A lone phenylalanine stands out among the many charged side chains on one helical surface of the target, a hemerythrin-like domain-containing protein from Hyphomonadaceae. The binder is an antibody Fv. All structures and binding outcomes here are computational estimates, and none has been measured.

Target sequence: MIALLETLELEHVAILNTLKAARMAGVHTEAGRELLVNARALIMEHLRKEDEFVYTRMHDDPEAGAVSDQFCDEMRGLAPVLNTFFDKYETSEHASEFSGELGRLLGILQKRITREEFLLYPTVRKAQTAA

Starting Fv: VH: EVQLVESGGGLIQPGGSLRLSCAASGLISRYATMSWVRQAPGKGLEWVSVIFGSGNTYYADSVKGRFTISRDNSKNTLYLQMNSLRAEDTAVYYCARDQNYEYSWGQGTLVTVSS VL: DIQMTQSPSSLSASVGDRVTITCQASQDIGLLLNWYQQKPGKAPKLLIYDTSNLETGVPSRFSGSGSGTDFTFTISSLQPEDIATYYCQQGRNYPYTFGQGTRLEIK

The two are predicted to dock like this:
Amino acid sequence: MIALLETLELEHVAILNTLKAARMAGVHTEAGRELLVNARALIMEHLRKEDEFVYTRMHDDPEAGAVSDQFCDEMRGLAPVLNTFFDKYETSEHASEFSGELGRLLGILQKRITREEFLLYPTVRKAQTAA
Amino acid sequence: EVQLVESGGGLIQPGGSLRLSCAASGLISRYATMSWVRQAPGKGLEWVSVIFGSGNTYYADSVKGRFTISRDNSKNTLYLQMNSLRAEDTAVYYCARDQNYEYSWGQGTLVTVSS
Amino acid sequence: DIQMTQSPSSLSASVGDRVTITCQASQDIGLLLNWYQQKPGKAPKLLIYDTSNLETGVPSRFSGSGSGTDFTFTISSLQPEDIATYYCQQGRNYPYTFGQGTRLEIK
């Protein structure tokens, strides 16, 4: 569990950096579109690991379960927004809208990541070490 | 921009009941977090209750056992059932929504509990 | 519940002054501290989320800092439109409690 949380924190850095690089390159470039494909893969694997190894295992914990359930519900609401964004920018068709829409998505992800690192993950670490 | 509109406030005697409603102008995600926050006249903000997309609920100690938060996603509406009202429940009640970390507040509805 | 203690309870300052409001949490809340502005008869408006991040459309004269239990909200150069009551709110644990508020007035 603790090693998993460290991996998830590193993935936050990788996700944000890959998206920022894609924003600079733009979807009018092959490099920008490749960076978006990579960012999508990082995000989807990150969410899968949280679902399978954090939320499921913390659900029954007296303190961590409520926090974990809240984060799970919030991500279920966010997942369609992420998928719609990535589907839209598979090609260069909408290139003029890309920078603005990714800027908004980065803001949402920053809020989520801060909450994971300062609330969810510390709560999970505490539950793991209380035994 | 989603607009939230509270209704159902009014004057009620101690021990009475009221149901507040909060209607949204746009579709509320089933995963959005919805809250009630109140403000007594001339006082600060007090969190009252929250309901998550899962249906899980939490209440401030001052209202626990007397108030019930609920939502009807098919009607885009949040509710607060207030029972056994006391003078200290007198406040403007705000509806608040957190959807994808984007926050919206209604303009509030006044509840006055007085003989 | 996490108690939020705001200081001062009221403040009077002149246009152009630097204004500082503090907020203390009863336990460690990391960076999960928000600042709201409320003008008379209006709903609260989020200004700063997670200690130091300005909400969209908020002027750069507003700023926040701190971590753990001690937080500061600053207006670098007070403007007439900044007359309001300011609230801190912790976003770590339900109930998401507010400070008592700071009423800001222009001299």

Numbering is sequential along each chain. Binder residues are marked VH or VL, and unmarked residues belong to the target. Each trial is compared with the parent sequence, the best design up to that point.

In the starting model, VH Tyr101 lies among Glu74, Lys111, Arg112 and Arg115, while VL Leu31 and VL Leu32 rest against that phenylalanine, Phe118.

## Trial 1: VH 31

The first swap is VH tyrosine 31 to leucine, replacing a CDR-H1 ring that lies on Arg76 and Gly77. The variant is expected to be a much weaker binder. It has no reliable modelled pose, but leucine may cover the flat helix surface at Gly77 less well than a ring.

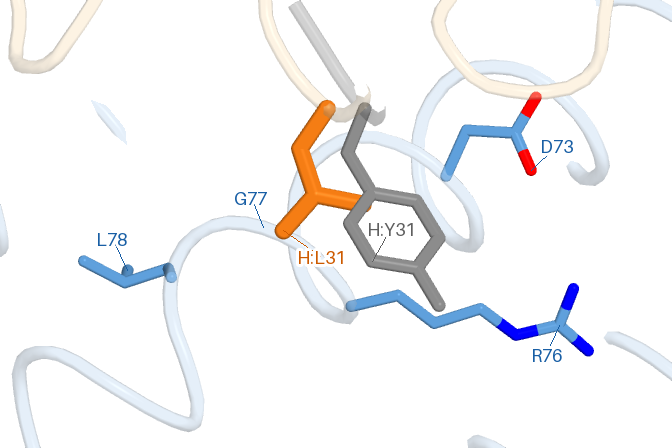
VH tyrosine 31 to leucine, overlaid on the parent pose near Arg76 and Gly77, with the old side chain gray, the new one orange and target residues blue. The close-ups each come from a single predicted structure, whose polar contacts are dashed; a bond that most other predictions lack is treated as absent in the text.

## Trial 2: VL 91

In CDR-L3, VL glycine 91 to leucine adds a side chain where the binder only grazes Arg115. A much weaker binder is expected. The model cannot place it with confidence; a branched hydrocarbon may be a poor neighbour for the charged arginine.

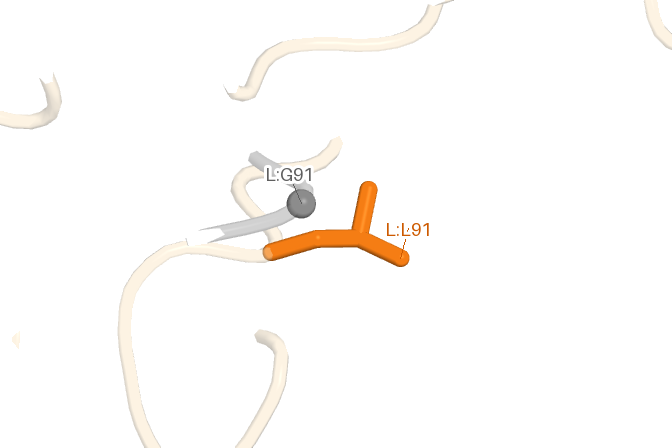
VL glycine 91 to leucine, overlaid on the parent pose, with no target residue close enough to draw.

## Trial 3: VH 103 and VL 96

VH tyrosine 103 to phenylalanine accompanies VL tyrosine 96 to arginine. The former tyrosine brushes Lys111, the latter Gln70 and Arg115. Together the swaps are expected to give a much weaker binder, again without a trustworthy pose. Repulsion between the new arginine and Arg115 is plausible, though neither swap is tested alone.

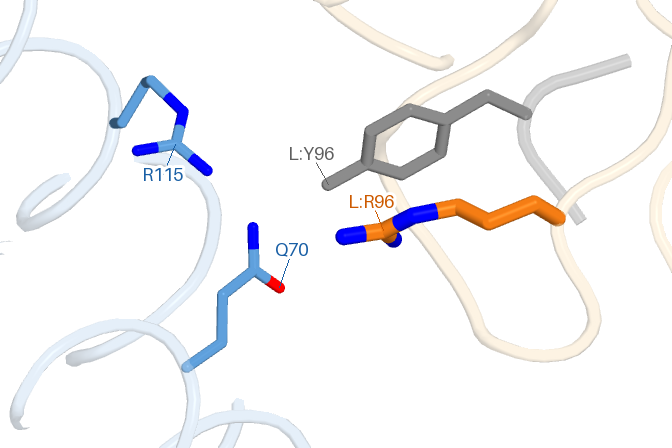
VL tyrosine 96 to arginine, with Gln70 and Arg115.

## Trial 4: VH 30 and VL 91

VH arginine 30 to glutamate changes a residue with no lasting target contact, and VL glycine 91 to aspartate changes one at the edge of Arg115. This design is expected to be a stronger binder and becomes the parent sequence.

VL Asp91 forms a salt bridge and a backbone hydrogen bond with Arg115, and VL Arg92 gains a hydrogen bond to the Phe118 backbone. Charge pairing, which leucine could not offer, is a likely explanation. VH Glu30 stays clear of the target, but its contribution cannot be separated.

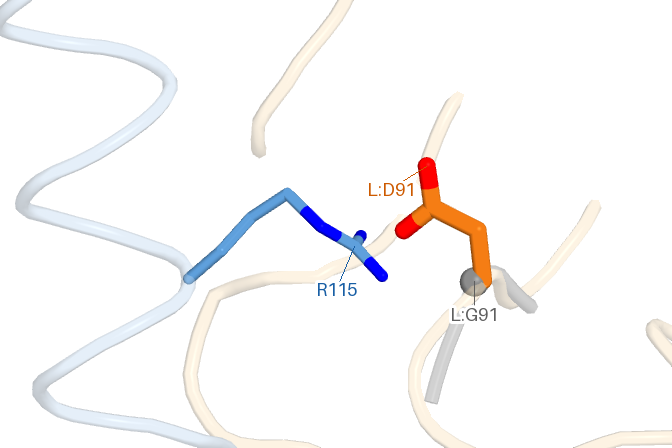
VL glycine 91 to aspartate, with Arg115.

## Trial 5: VH 31

VH tyrosine 31 to tryptophan enlarges the ring over Arg76 and Gly77. The result is expected to be a stronger binder, and the swap is carried forward. The indole keeps those contacts and also reaches Asp73, so broader coverage of the helix probably helps.

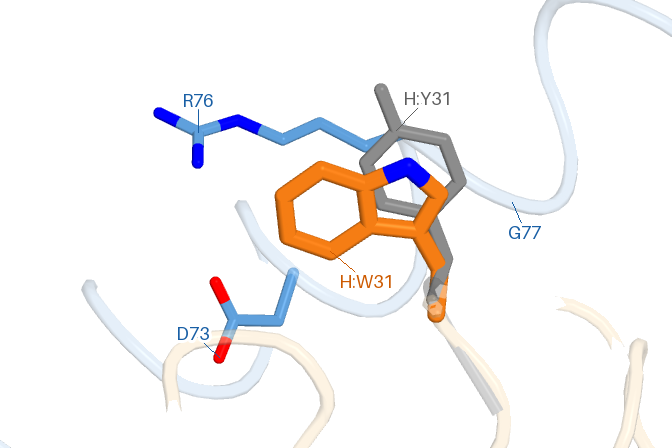
VH tyrosine 31 to tryptophan, with Asp73, Arg76 and Gly77.

## Trial 6: VH 31 and VL 92

VH tryptophan 31 to asparagine alters the residue covering Asp73, Arg76 and Gly77. VL arginine 92 to lysine alters one that bonds to the Phe118 backbone and leans on Leu119. The pair is expected to make a weaker binder.

VH Asn31 no longer reaches Asp73, VL Lys92 only skims Phe118 and Leu119, and VH Ser54 loses a hydrogen bond to Asp73. Either smaller side chain could be responsible.

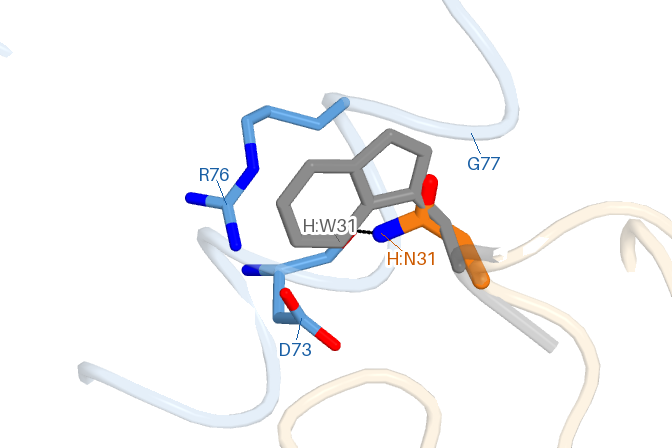
VH tryptophan 31 to asparagine, with Asp73, Arg76 and Gly77.

## Trial 7: VH 100 and VL 31

VH asparagine 100 to phenylalanine changes a CDR-H3 residue in light contact with Gly77, Leu78, Val81 and Ile108. VL leucine 31 to lysine changes a partner of Phe118. The expectation is a much weaker binder. With no dependable pose, crowding by the ring and charge beside Phe118 both remain conjectures.

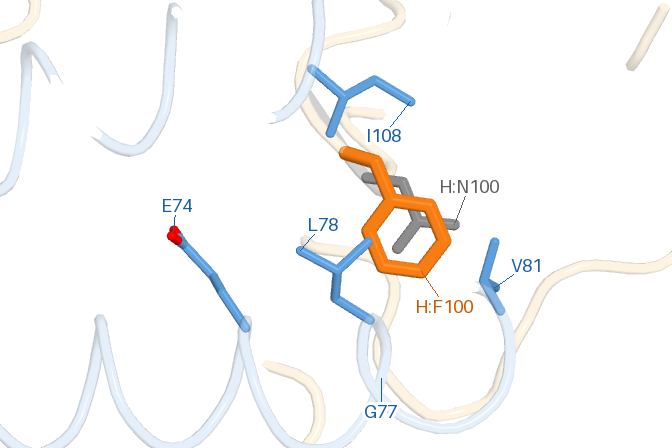
VH asparagine 100 to phenylalanine, with Gly77, Leu78, Val81 and Ile108.

## Trial 8: VL 32

VL leucine 32 to phenylalanine replaces a CDR-L1 side chain nestled against Thr114, Arg115 and Phe118. This variant is expected to be a far weaker binder.

The ring meets Arg115, Phe118 and Leu119, but VL Asp50 leaves Thr114, and hydrogen bonds from VH Tyr101 to Arg112 and from VL Arg92 to Phe118 disappear. The added bulk seems to unsettle both chains.

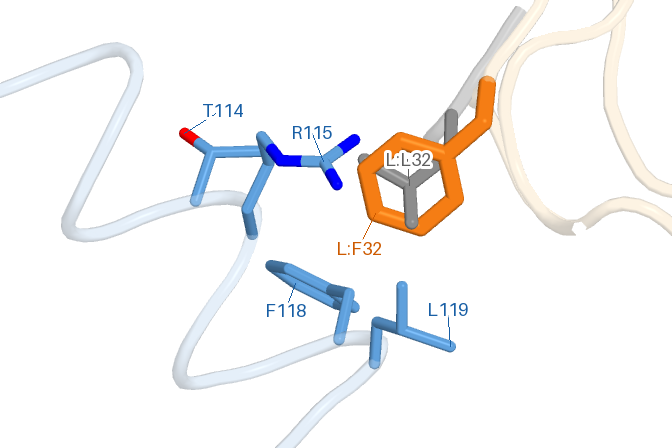
VL leucine 32 to phenylalanine, with Thr114, Arg115, Phe118 and Leu119.

## Trial 9: VH 52

In CDR-H2, VH phenylalanine 52 to tryptophan enlarges a ring resting on Gln70. A stronger binder is expected, and the swap joins the parent sequence.

The indole spans Asp69, Gln70 and Asp73. The VH Gly53 backbone now hydrogen-bonds to Asp73, and VL Tyr94 bonds to Gln70. The wider ring appears to seat the neighbouring loops more closely on this helix.

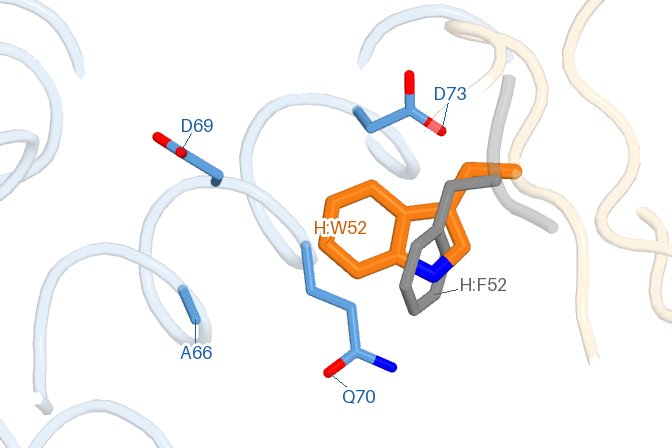
VH phenylalanine 52 to tryptophan, with Asp69, Gln70 and Asp73.

## Trial 10: VH 54

VH serine 54 to proline replaces a residue that hydrogen-bonds to Asp73 through both backbone and side chain. The design is expected to be a much weaker binder. No convincing pose emerges, but proline has neither the hydroxyl nor the amide hydrogen to donate to a carboxylate.

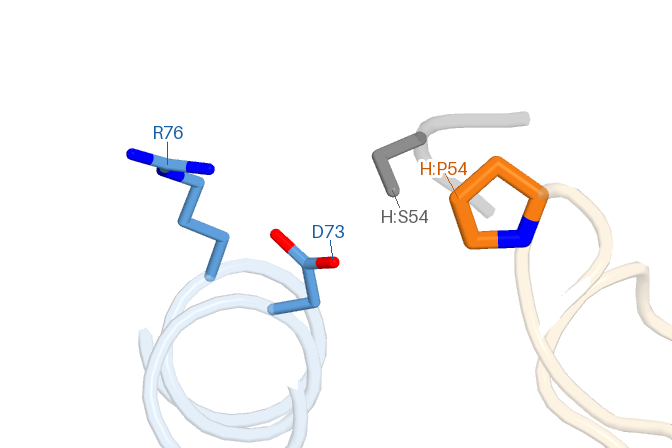
VH serine 54 to proline, with Asp73 and Arg76.

## Trial 11: VL 30 and VL 49

VL glycine 30 to histidine, at the fringe of Phe118, is paired with VL tyrosine 49 to phenylalanine, a framework position lying against Lys111. What results is expected to be a far weaker binder.

Both new residues keep the old contacts, yet VL Leu32 and VL Arg92 lose their hold on Phe118. The local contacts do not explain why, or which swap matters.

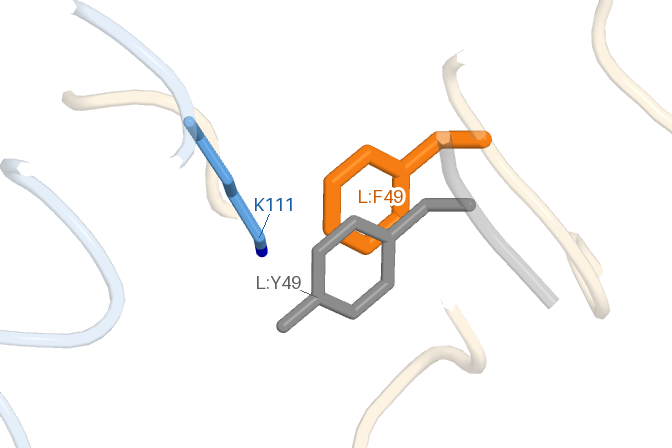
VL tyrosine 49 to phenylalanine, with Lys111.

## Trial 12: VH 100

VH asparagine 100 to tyrosine replaces a residue that, in the present parent sequence, touches Leu78 and hydrogen-bonds to its backbone. A much weaker binder is expected.

The ring lies against Gly77, Leu78, Val81 and Ile108, but the hydrogen bond is gone. Taken with the earlier phenylalanine variant, this suggests that a small polar group suits the spot better than an aromatic ring, despite the hydrophobic surroundings.

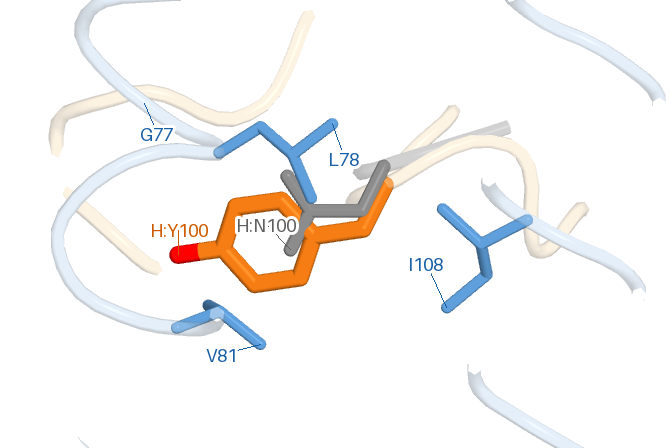
VH asparagine 100 to tyrosine, with Gly77, Leu78, Val81 and Ile108.

## Trial 13: VH 31 and VH 103

VH tryptophan 31 to leucine changes the ring now lying on Arg76 and Gly77, while VH tyrosine 103 to phenylalanine changes one brushing Lys111. The combination is expected to be a much weaker binder.

VH Leu31 keeps its neighbours, VH Phe103 drifts out of contact, and VL Arg92 loses its bond to Phe118. Leucine alone fared poorly in the first trial, which makes it a suspect without clearing the other swap.

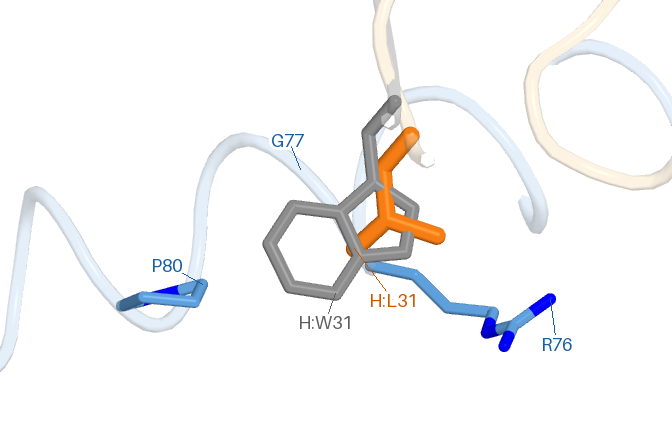
VH tryptophan 31 to leucine, with Arg76, Gly77 and Pro80.

## Trial 14: VH 31

VH tryptophan 31 to tyrosine restores the original ring over Arg76 and Gly77. It is expected to be a comparable binder, and the parent sequence keeps tryptophan. Tyrosine makes the same contacts. Tryptophan's earlier advantage may have come from reaching Asp73, which VH Trp52 now covers instead.

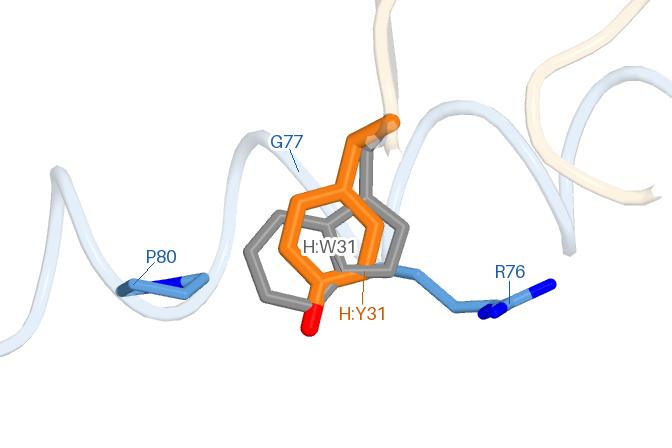
VH tryptophan 31 to tyrosine, with Arg76, Gly77 and Pro80.

## Trial 15: VL 49 and VL 91

VL tyrosine 49 to glycine removes the ring on Lys111, and VL aspartate 91 to glutamine neutralises the salt-bridge partner of Arg115. These swaps are expected to yield a weaker binder.

VL Gly49 has no stable contact, and VL Gln91 merely grazes Arg115 and Leu119. Although VL Leu31 gains Thr114, VL Leu32 and VL Arg92 release Phe118. Lost packing and lost charge pairing may both contribute.

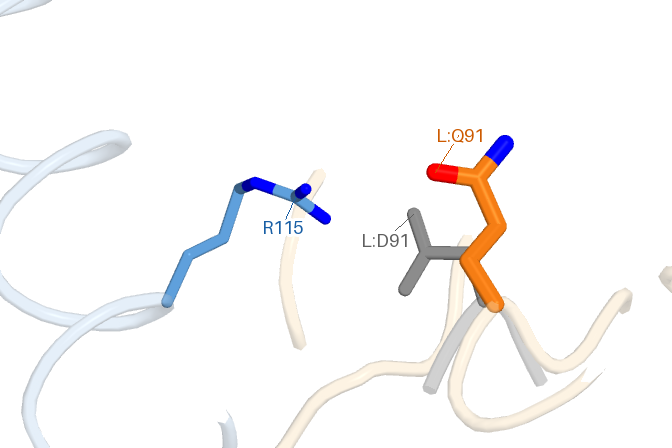
VL aspartate 91 to glutamine, with Arg115.

## Trial 16: VH 102 and VL 31

VH glutamate 102 to aspartate shortens a side chain that pairs with Arg104 and touches Ile108. VL leucine 31 to lysine again changes a neighbour of Phe118. The expected outcome is a weaker binder.

VH Asp102 loses both partners, presumably for lack of reach, whereas VL Lys31 still lies on Phe118. The missing salt bridge is the visible change, but the lysine may share responsibility.

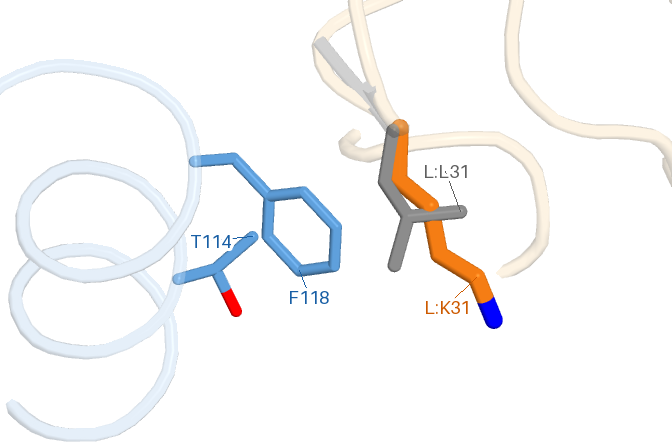
VL leucine 31 to lysine, with Thr114 and Phe118.

## The resulting design

The best design overall comes from trial 9. It carries VH Glu30, VH Trp31, VH Trp52 and VL Asp91, has a confidently modelled interface, and is expected to be a much stronger binder than the starting Fv.

Final Fv: VH: EVQLVESGGGLIQPGGSLRLSCAASGLISEWATMSWVRQAPGKGLEWVSVIWGSGNTYYADSVKGRFTISRDNSKNTLYLQMNSLRAEDTAVYYCARDQNYEYSWGQGTLVTVSS VL: DIQMTQSPSSLSASVGDRVTITCQASQDIGLLLNWYQQKPGKAPKLLIYDTSNLETGVPSRFSGSGSGTDFTFTISSLQPEDIATYYCQQDRNYPYTFGQGTRLEIK

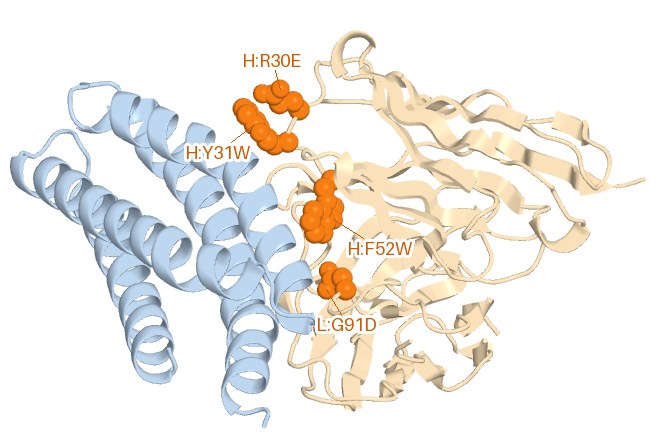
The final complex, with the target pale blue, the binder pale orange and side chains that differ from the start as orange spheres.

## What the target asks of a binder

Along the helix from Asp69 to Gly77, the predictions favor broad rings: tryptophan at VH 52, and tryptophan or tyrosine at VH 31. Asp73 takes hydrogen bonds from VH Gly53 and VH Ser54, and Gln70 from VL Tyr94 and VL Tyr96. VH Tyr101, never varied, bridges this helix and the basic one nearby.

That basic helix is best met by acids able to reach their partners, with VL Asp91 at Arg115, VH Glu102 at Arg104 and VL Glu55 at Lys111, where VL Tyr49 also rests. Phe118 is served by leucines at VL 31 and VL 32 and by VL Arg92, whose hydrogen bond to its backbone vanishes in several of the variants predicted to be weaker.

The predictions disfavor leucine at VH 31 or VL 91, proline at VH 54, and aromatic bulk at VL 32 or VH 100, where the compact leucine and the hydrogen-bonding asparagine, respectively, fare better.